# Editing a minibinder against Sphingomonadaceae glutaredoxin 1

The target is glutaredoxin 1 from Sphingomonadaceae.

Target sequence: MTDTPFRPRIWLLKSCPFCLKLRIALSEMAMEGRVEYIVFEKGDAAEADLRARLTQAGITPSYPAAEVAPGEYATESDDLIARYASEVGVDPETDLPLLRYYREGVFPKFLDMFQTLKDMGHDPA

Starting binder: NPLLPDDPEDLFASMSSSEKKRFAARLTELLKEFEAVAKGRGGRAKRIAEILKDFFQQYINAA

Computed backbone of the complex, before any changes:
Amino acid sequence: MTDTPFRPRIWLLKSCPFCLKLRIALSEMAMEGRVEYIVFEKGDAAEADLRARLTQAGITPSYPAAEVAPGEYATESDDLIARYASEVGVDPETDLPLLRYYREGVFPKFLDMFQTLKDMGHDPA
Amino acid sequence: NPLLPDDPEDLFASMSSSEKKRFAARLTELLKEFEAVAKGRGGRAKRIAEILKDFFQQYINAA
Repeated sequence: MTDTPFRPRIWLLKSCPFCLKLRIALSEMAMEGRVEYIVFEKGDAAEADLRARLTQAGITPSYPAAEVAPGEYATESDDLIARYASEVGVDPETDLPLLRYYREGVFPKFLDMFQTLKDMGHDPA
Repeated sequence: NPLLPDDPEDLFASMSSSEKKRFAARLTELLKEFEAVAKGRGGRAKRIAEILKDFFQQYINAA
């Protein structure tokens, strides 16, 4: 029987800016050595495995997602950020300036670029 | 945020060549702004800037 603390597993869709938000937050909180990242693309075996785990736990699949405790899953990037910020004793609104700049400066501009394309009639099938 | 498309890669793939170049130029500009914010904040901040760079590069390389 091991004394090793449980290491959360964090599933990140490579193309997803919400997943990027969580990855930036965890990195700024110095959590990267305390979690296991599972980075995947759409259609990967890791995506299918995650969706099965979430469904069995009664959670509608979405990304990012985490196994926060053995057999316990959670989704929603802001909820996961708040959870881990609480665990390390920081306020993510005041103590993580790079996350704040991403949230306030980068993320809205990235989304606006896609909204502009939708307004021009571009639409993924 | 519900405005983000389910498949941003597919939306990007639907762009014309000039639209892709404009999109990539905007991402490059955003990356430079983030790198300026991260500058001088230590190795963790540099790693975070590289994470953002790698994320944007998948779109920039496809342009």

Every structure and binding effect here is computed rather than measured.

## Binder helices 2 and 3

Round 1 edits the binder from L to V at position 52 and Y to F at position 59, both in helix 3. L52 touches the target's Y102, while Y59 hydrogen-bonds to its S15 backbone and contacts F110 and F114. Predicted binding increases, making this the running best. V52 now meets the target's I24, and F59 lies against S15 and F110. Better nonpolar fit may outweigh the lost hydrogen bond, though neither edit is isolated.

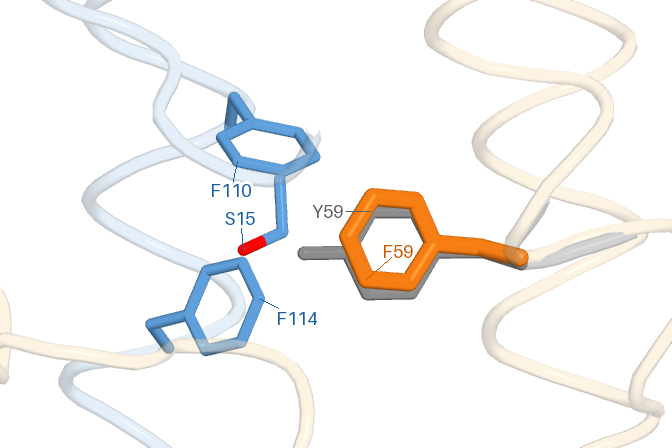
Y to F at position 59, with the old side chain gray, the new one orange and target S15, F110 and F114 blue. In every panel, a dashed line is a polar contact in that particular model; only those that persist from model to model count as bonds in the text.

Round 2 makes three helix 3 edits: R to M at position 44, I to Y at 48 and F to Q at 56. R44 touches target S27, E28 and A30; I48 touches I24, S27, E28 and L98; F56 touches V106 and F110. For binding, the set is predicted to be severely detrimental. No reliable pose emerges, so crowding at 48 is only a guess.

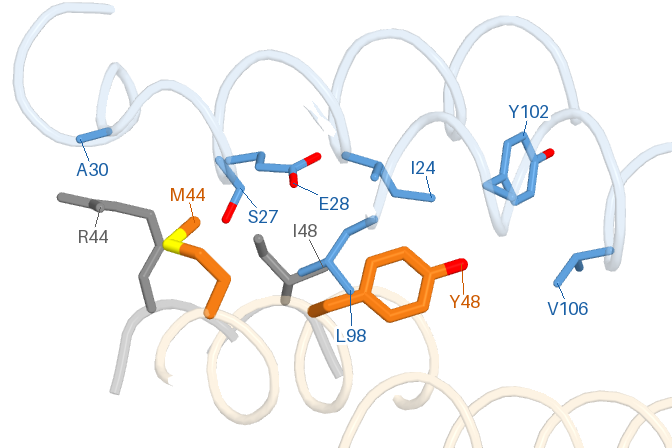
I to Y at position 48 and R to M at 44, with target I24, S27, E28, A30 and L98.

Round 3 tries R to M at position 26 and L to Q at 27, in helix 2. Both old residues touch the target's M113, and L27 also reaches F110. The binder's modelled hold is weaker. M26 keeps its contact, but Q27 retains only F110. A polar amide probably suits this greasy patch poorly.

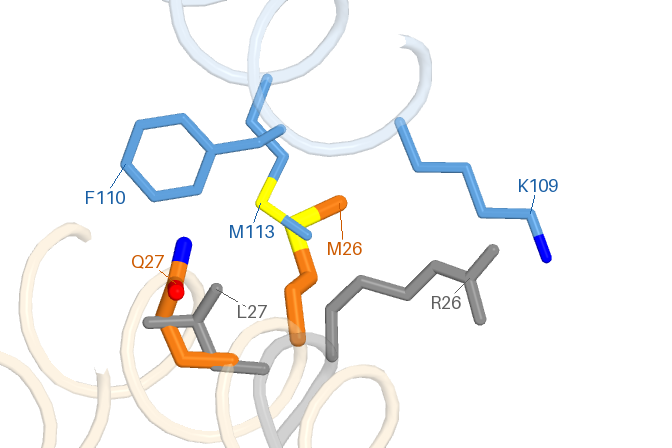
L to Q at position 27 and R to M at 26, with target F110 and M113.

## The binder's N-terminal region and neighboring helices

Round 4 combines N to Q at position 1, P to F at 8 and I to Y at 51. N1 has no stable contact, P8 in helix 1 touches target P17 and F114, and I51 in helix 3 touches R23. The computed call is favorable, and all three edits join the running best.

F8 reaches the target's P17, F18, F110, L111 and F114, plausibly filling a hydrophobic pocket too large for proline. Y51 keeps R23 and adds a hydrogen bond to E32. Q1 and P2 make backbone hydrogen bonds to target Q115 and K118, respectively.

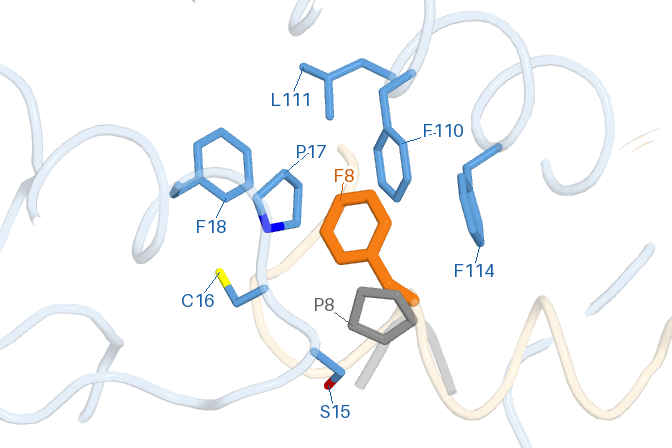
P to F at position 8, with target P17, F18, F110, L111 and F114.

Round 5 brings E to L at position 9, V to E at 52 and Q to M at 58. E9 touches target K42, V52 sits against L20 and I24, and Q58 contacts K14 and S15, hydrogen-bonding to the K14 backbone. Predicted binding decreases. L9 shifts to the target's S15, M58 loses the hydrogen bond, and E52 merely grazes L20, Y102 and V106. Charge in that nonpolar site is the likeliest problem.

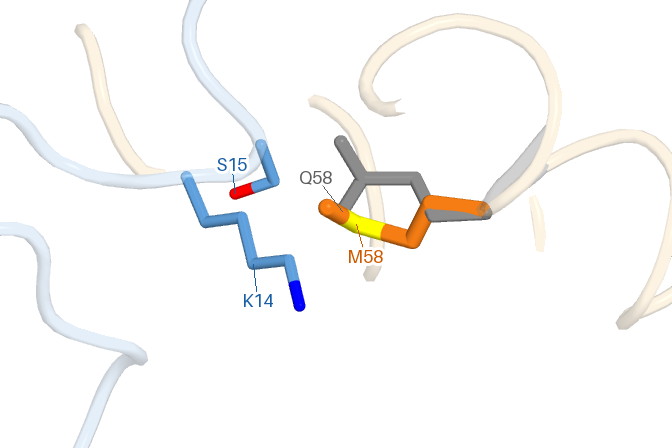
Q to M at position 58, with target K14 and S15.

Round 6 edits helix 2, with E to S at position 19 and E to Q at 33. E19 brushes the target's H122, and E33 hydrogen-bonds to its Y101. As far as binding goes, the pair is predicted to be about neutral, and is not kept. S19 makes no lasting contact, while Q33 preserves the hydrogen bond, which apparently needs no charge.

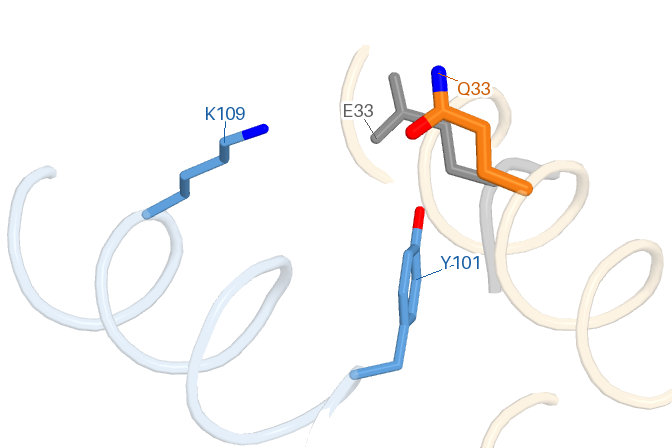
E to Q at position 33, with target Y101 and K109.

Round 7 tries D to I at position 7 and F to T at 12, in helix 1. D7 forms a salt bridge with the target's K118, and F12 rests on its F114. This variant's predicted hold is far weaker. Neither replacement keeps a stable contact, and the backbone hydrogen bonds from binder Q1 and P2 disappear. The old pair may help seat the whole N-terminal region.

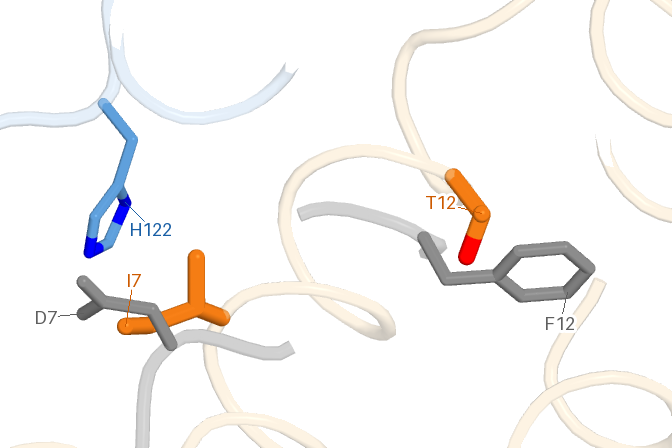
D to I at position 7 and F to T at 12, with the old binder laid onto the new pose and target H122 shown.

Round 8 pairs L to F at position 11 with L to V at 27. L11 touches target F114, H122 and P124, and L27 touches F110. The computed verdict on binding is unfavorable. V27 contacts the target's F110 and M113, while F11 keeps F114 but trades H122 and P124 for K118. Binder Q1 and P2 again lose their hydrogen bonds, suggesting the larger ring displaces the N-terminus.

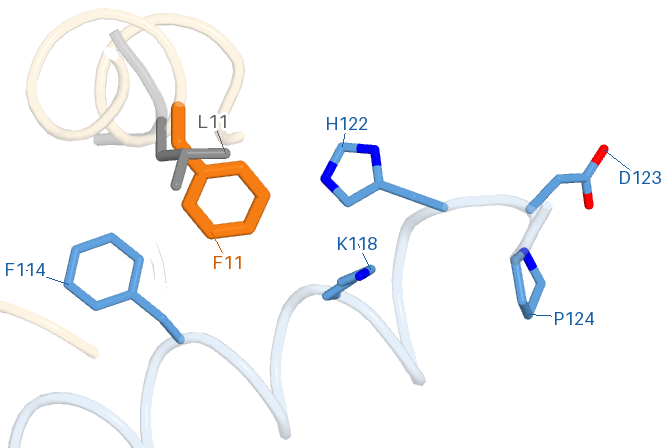
L to F at position 11, with target F114, K118, H122 and P124.

## Binder loops and the interface rim

Round 9 repeats E to S at position 19, now with K to S at loop position 39. E19 only skims the target's H122, and K39 has no regular partner. Predicted binding is essentially unchanged, so the running best stays. Neither serine holds a contact, and both positions look peripheral.

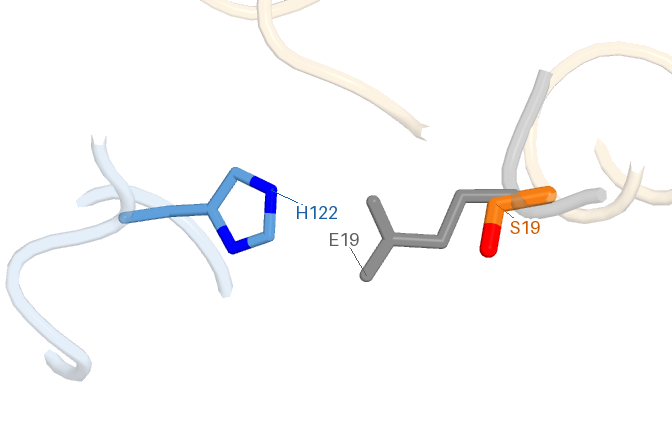
E to S at position 19, with target H122.

Round 10 makes P to A at loop position 5 and F to L at 23 in helix 2. P5 touches target C16 and Y63, and F23 touches F110, M113 and F114. The edits are predicted to be roughly neutral for binding and are left behind. A5 keeps both partners, while L23 loses only F110. Binder L27 and L30 pick up the target's M113, perhaps compensating.

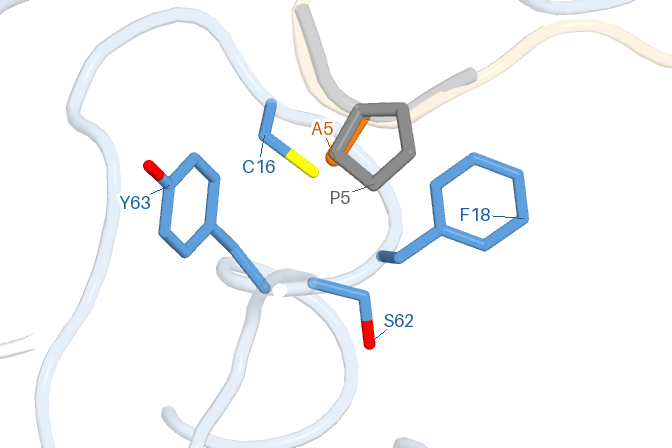
P to A at position 5, with target C16 and Y63.

## Helix 3 and the contacts around it

Round 11 combines F to L at position 56, Q to L at 58 and F to Y at 59. F56 touches target V106, Q58 hydrogen-bonds to the K14 backbone, and F59 touches S15 and F110. The modelled hold is about the same, and the running best stands. L56 moves to the target's F110, L58 touches only S15, and Y59 regains F114 and the S15 hydrogen bond. Gains and losses may cancel.

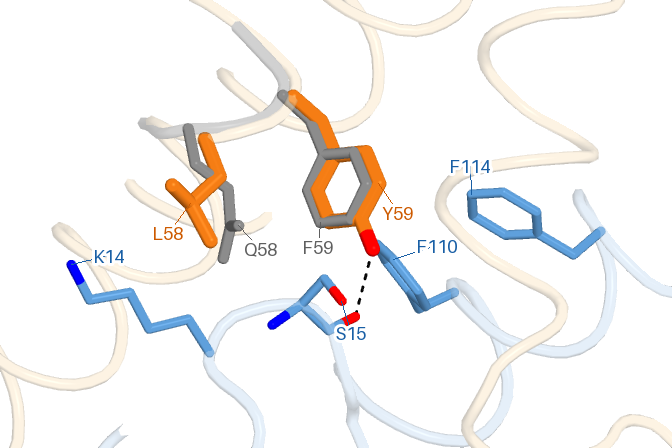
F to Y at position 59 and Q to L at 58, with target K14, S15, F110 and F114.

Round 12 tries A to L at position 38, I to A at 48 and F to M at 59. A38 in helix 2 touches target L98, I48 spans I24, S27, E28 and L98, and F59 meets S15 and F110. The computed call is strongly unfavorable. There is no dependable pose to inspect. As in round 2, I48 is replaced, hinting that its size matters, though other edits accompany it both times.

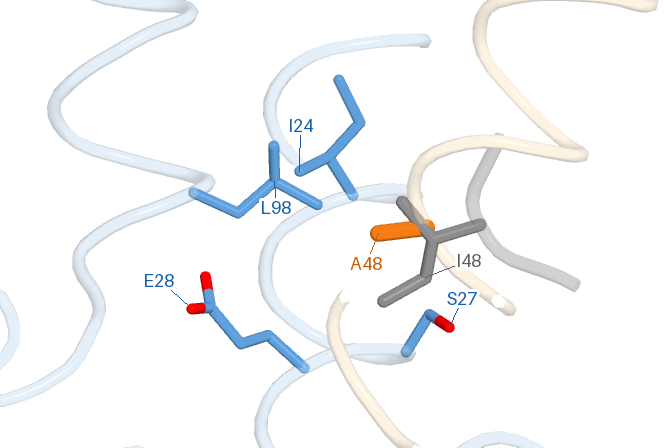
I to A at position 48, with target I24, S27, E28 and L98.

Round 13 makes Y to H at position 51 and Q to L at 58. Y51 touches target R23 and hydrogen-bonds to E32, while Q58 touches K14 and S15 and bonds to the K14 backbone. The predicted change in binding is negligible, and neither edit is adopted. H51 keeps only R23, and L58 keeps both neighbors. Both hydrogen bonds vanish, so they appear dispensable.

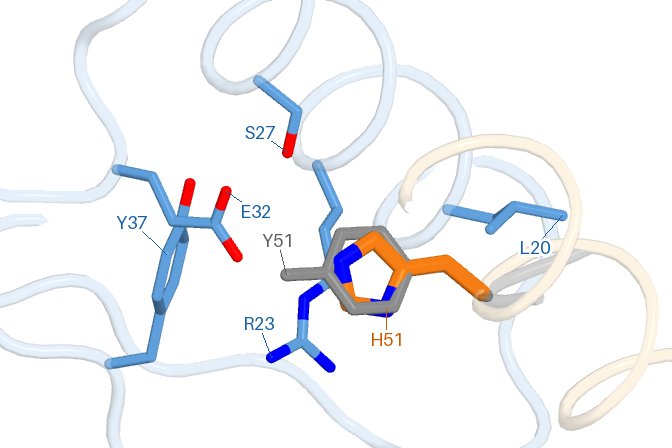
Y to H at position 51, with target R23 and E32.

Round 14 edits helix 2, with R to D at position 26 and V to W at 37. R26 touches the target's M113, and V37 its Y101. For binding, this is predicted to be detrimental. D26 keeps M113, and W37 spreads over target P97, L98 and Y101. However, binder F34 and A38 lose L98, and E33 loses its hydrogen bond, so tryptophan may be pushing its neighbors aside.

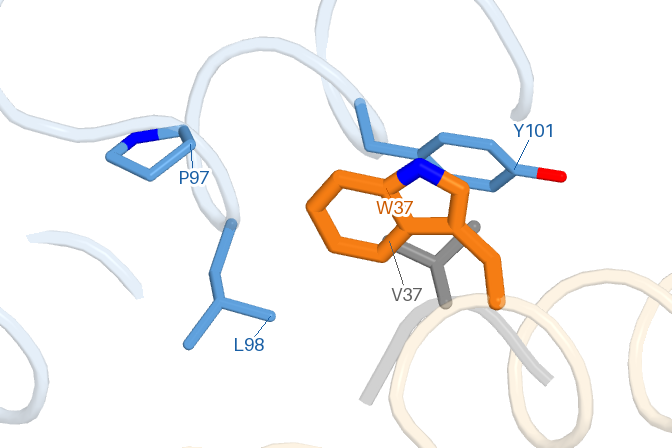
V to W at position 37, with target P97, L98 and Y101.

Round 15 brings D to L at loop position 6, with A to L at 45 and Y to Q at 51 in helix 3. D6 makes a backbone hydrogen bond to target K42 but lies near the like-charged E47. A45 grazes L98, and Y51 engages R23 and E32. The expected hold is much weaker. No trustworthy pose results, so contacts cannot show which edit is responsible.

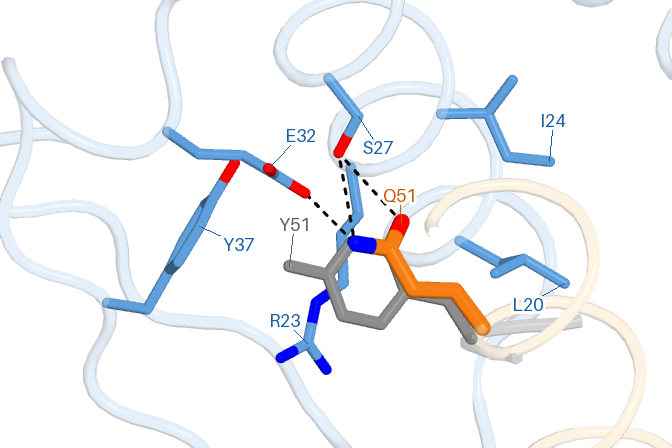
Y to Q at position 51, with target R23 and E32.

Round 16 makes F to P at position 8 and Y to I at 51, restoring two starting residues. F8 touches target P17, F18, F110, L111 and F114, and Y51 touches R23 and E32. The computed assessment of binding is unfavorable. P8 keeps only P17 and F114, I51 keeps only R23, and binder Q1 and P2 lose their hydrogen bonds. Since round 13 tolerates losing the E32 contact, F8 is probably the greater loss.

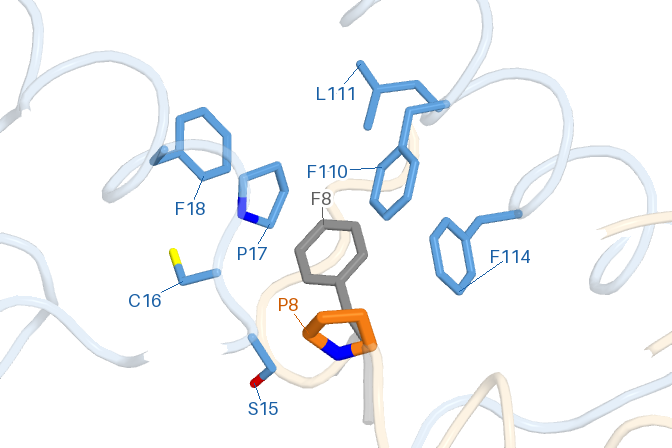
F to P at position 8, with target P17, F18, F110, L111 and F114.

## What this target wants

The overall best is the round 4 design, carrying Q1, F8, Y51, V52 and F59. It has a confidently modelled interface and is predicted to bind far better than the start.

Best binder: QPLLPDDFEDLFASMSSSEKKRFAARLTELLKEFEAVAKGRGGRAKRIAEYVKDFFQQFINAA

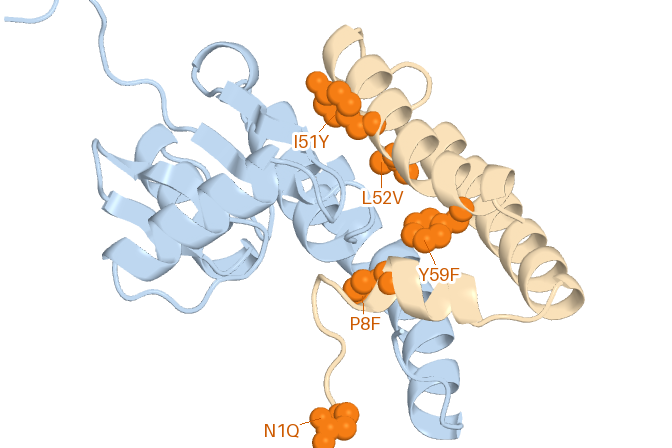
The whole final complex, with the target pale blue, the binder pale orange and side chains that differ from the start as orange spheres.

The predictions favor hydrophobic coverage around the target's F110 and F114, with an aromatic at binder position 8, leucine at 11 and 27, and F12 retained. D7 supplies a salt bridge to target K118. In helix 3 they favor medium nonpolar residues at 48 and 52, facing target I24, and either F or Y at 59. Binder F34 and F55 also make broad contacts but were never varied.

Binder positions 5, 19, 23, 33, 39 and 58 tolerate some substitutions. Because edits always come in groups, the cautions are inferences: avoid polar or charged residues at 27 and 52, large size changes at 48, and extra bulk at 11 or 37.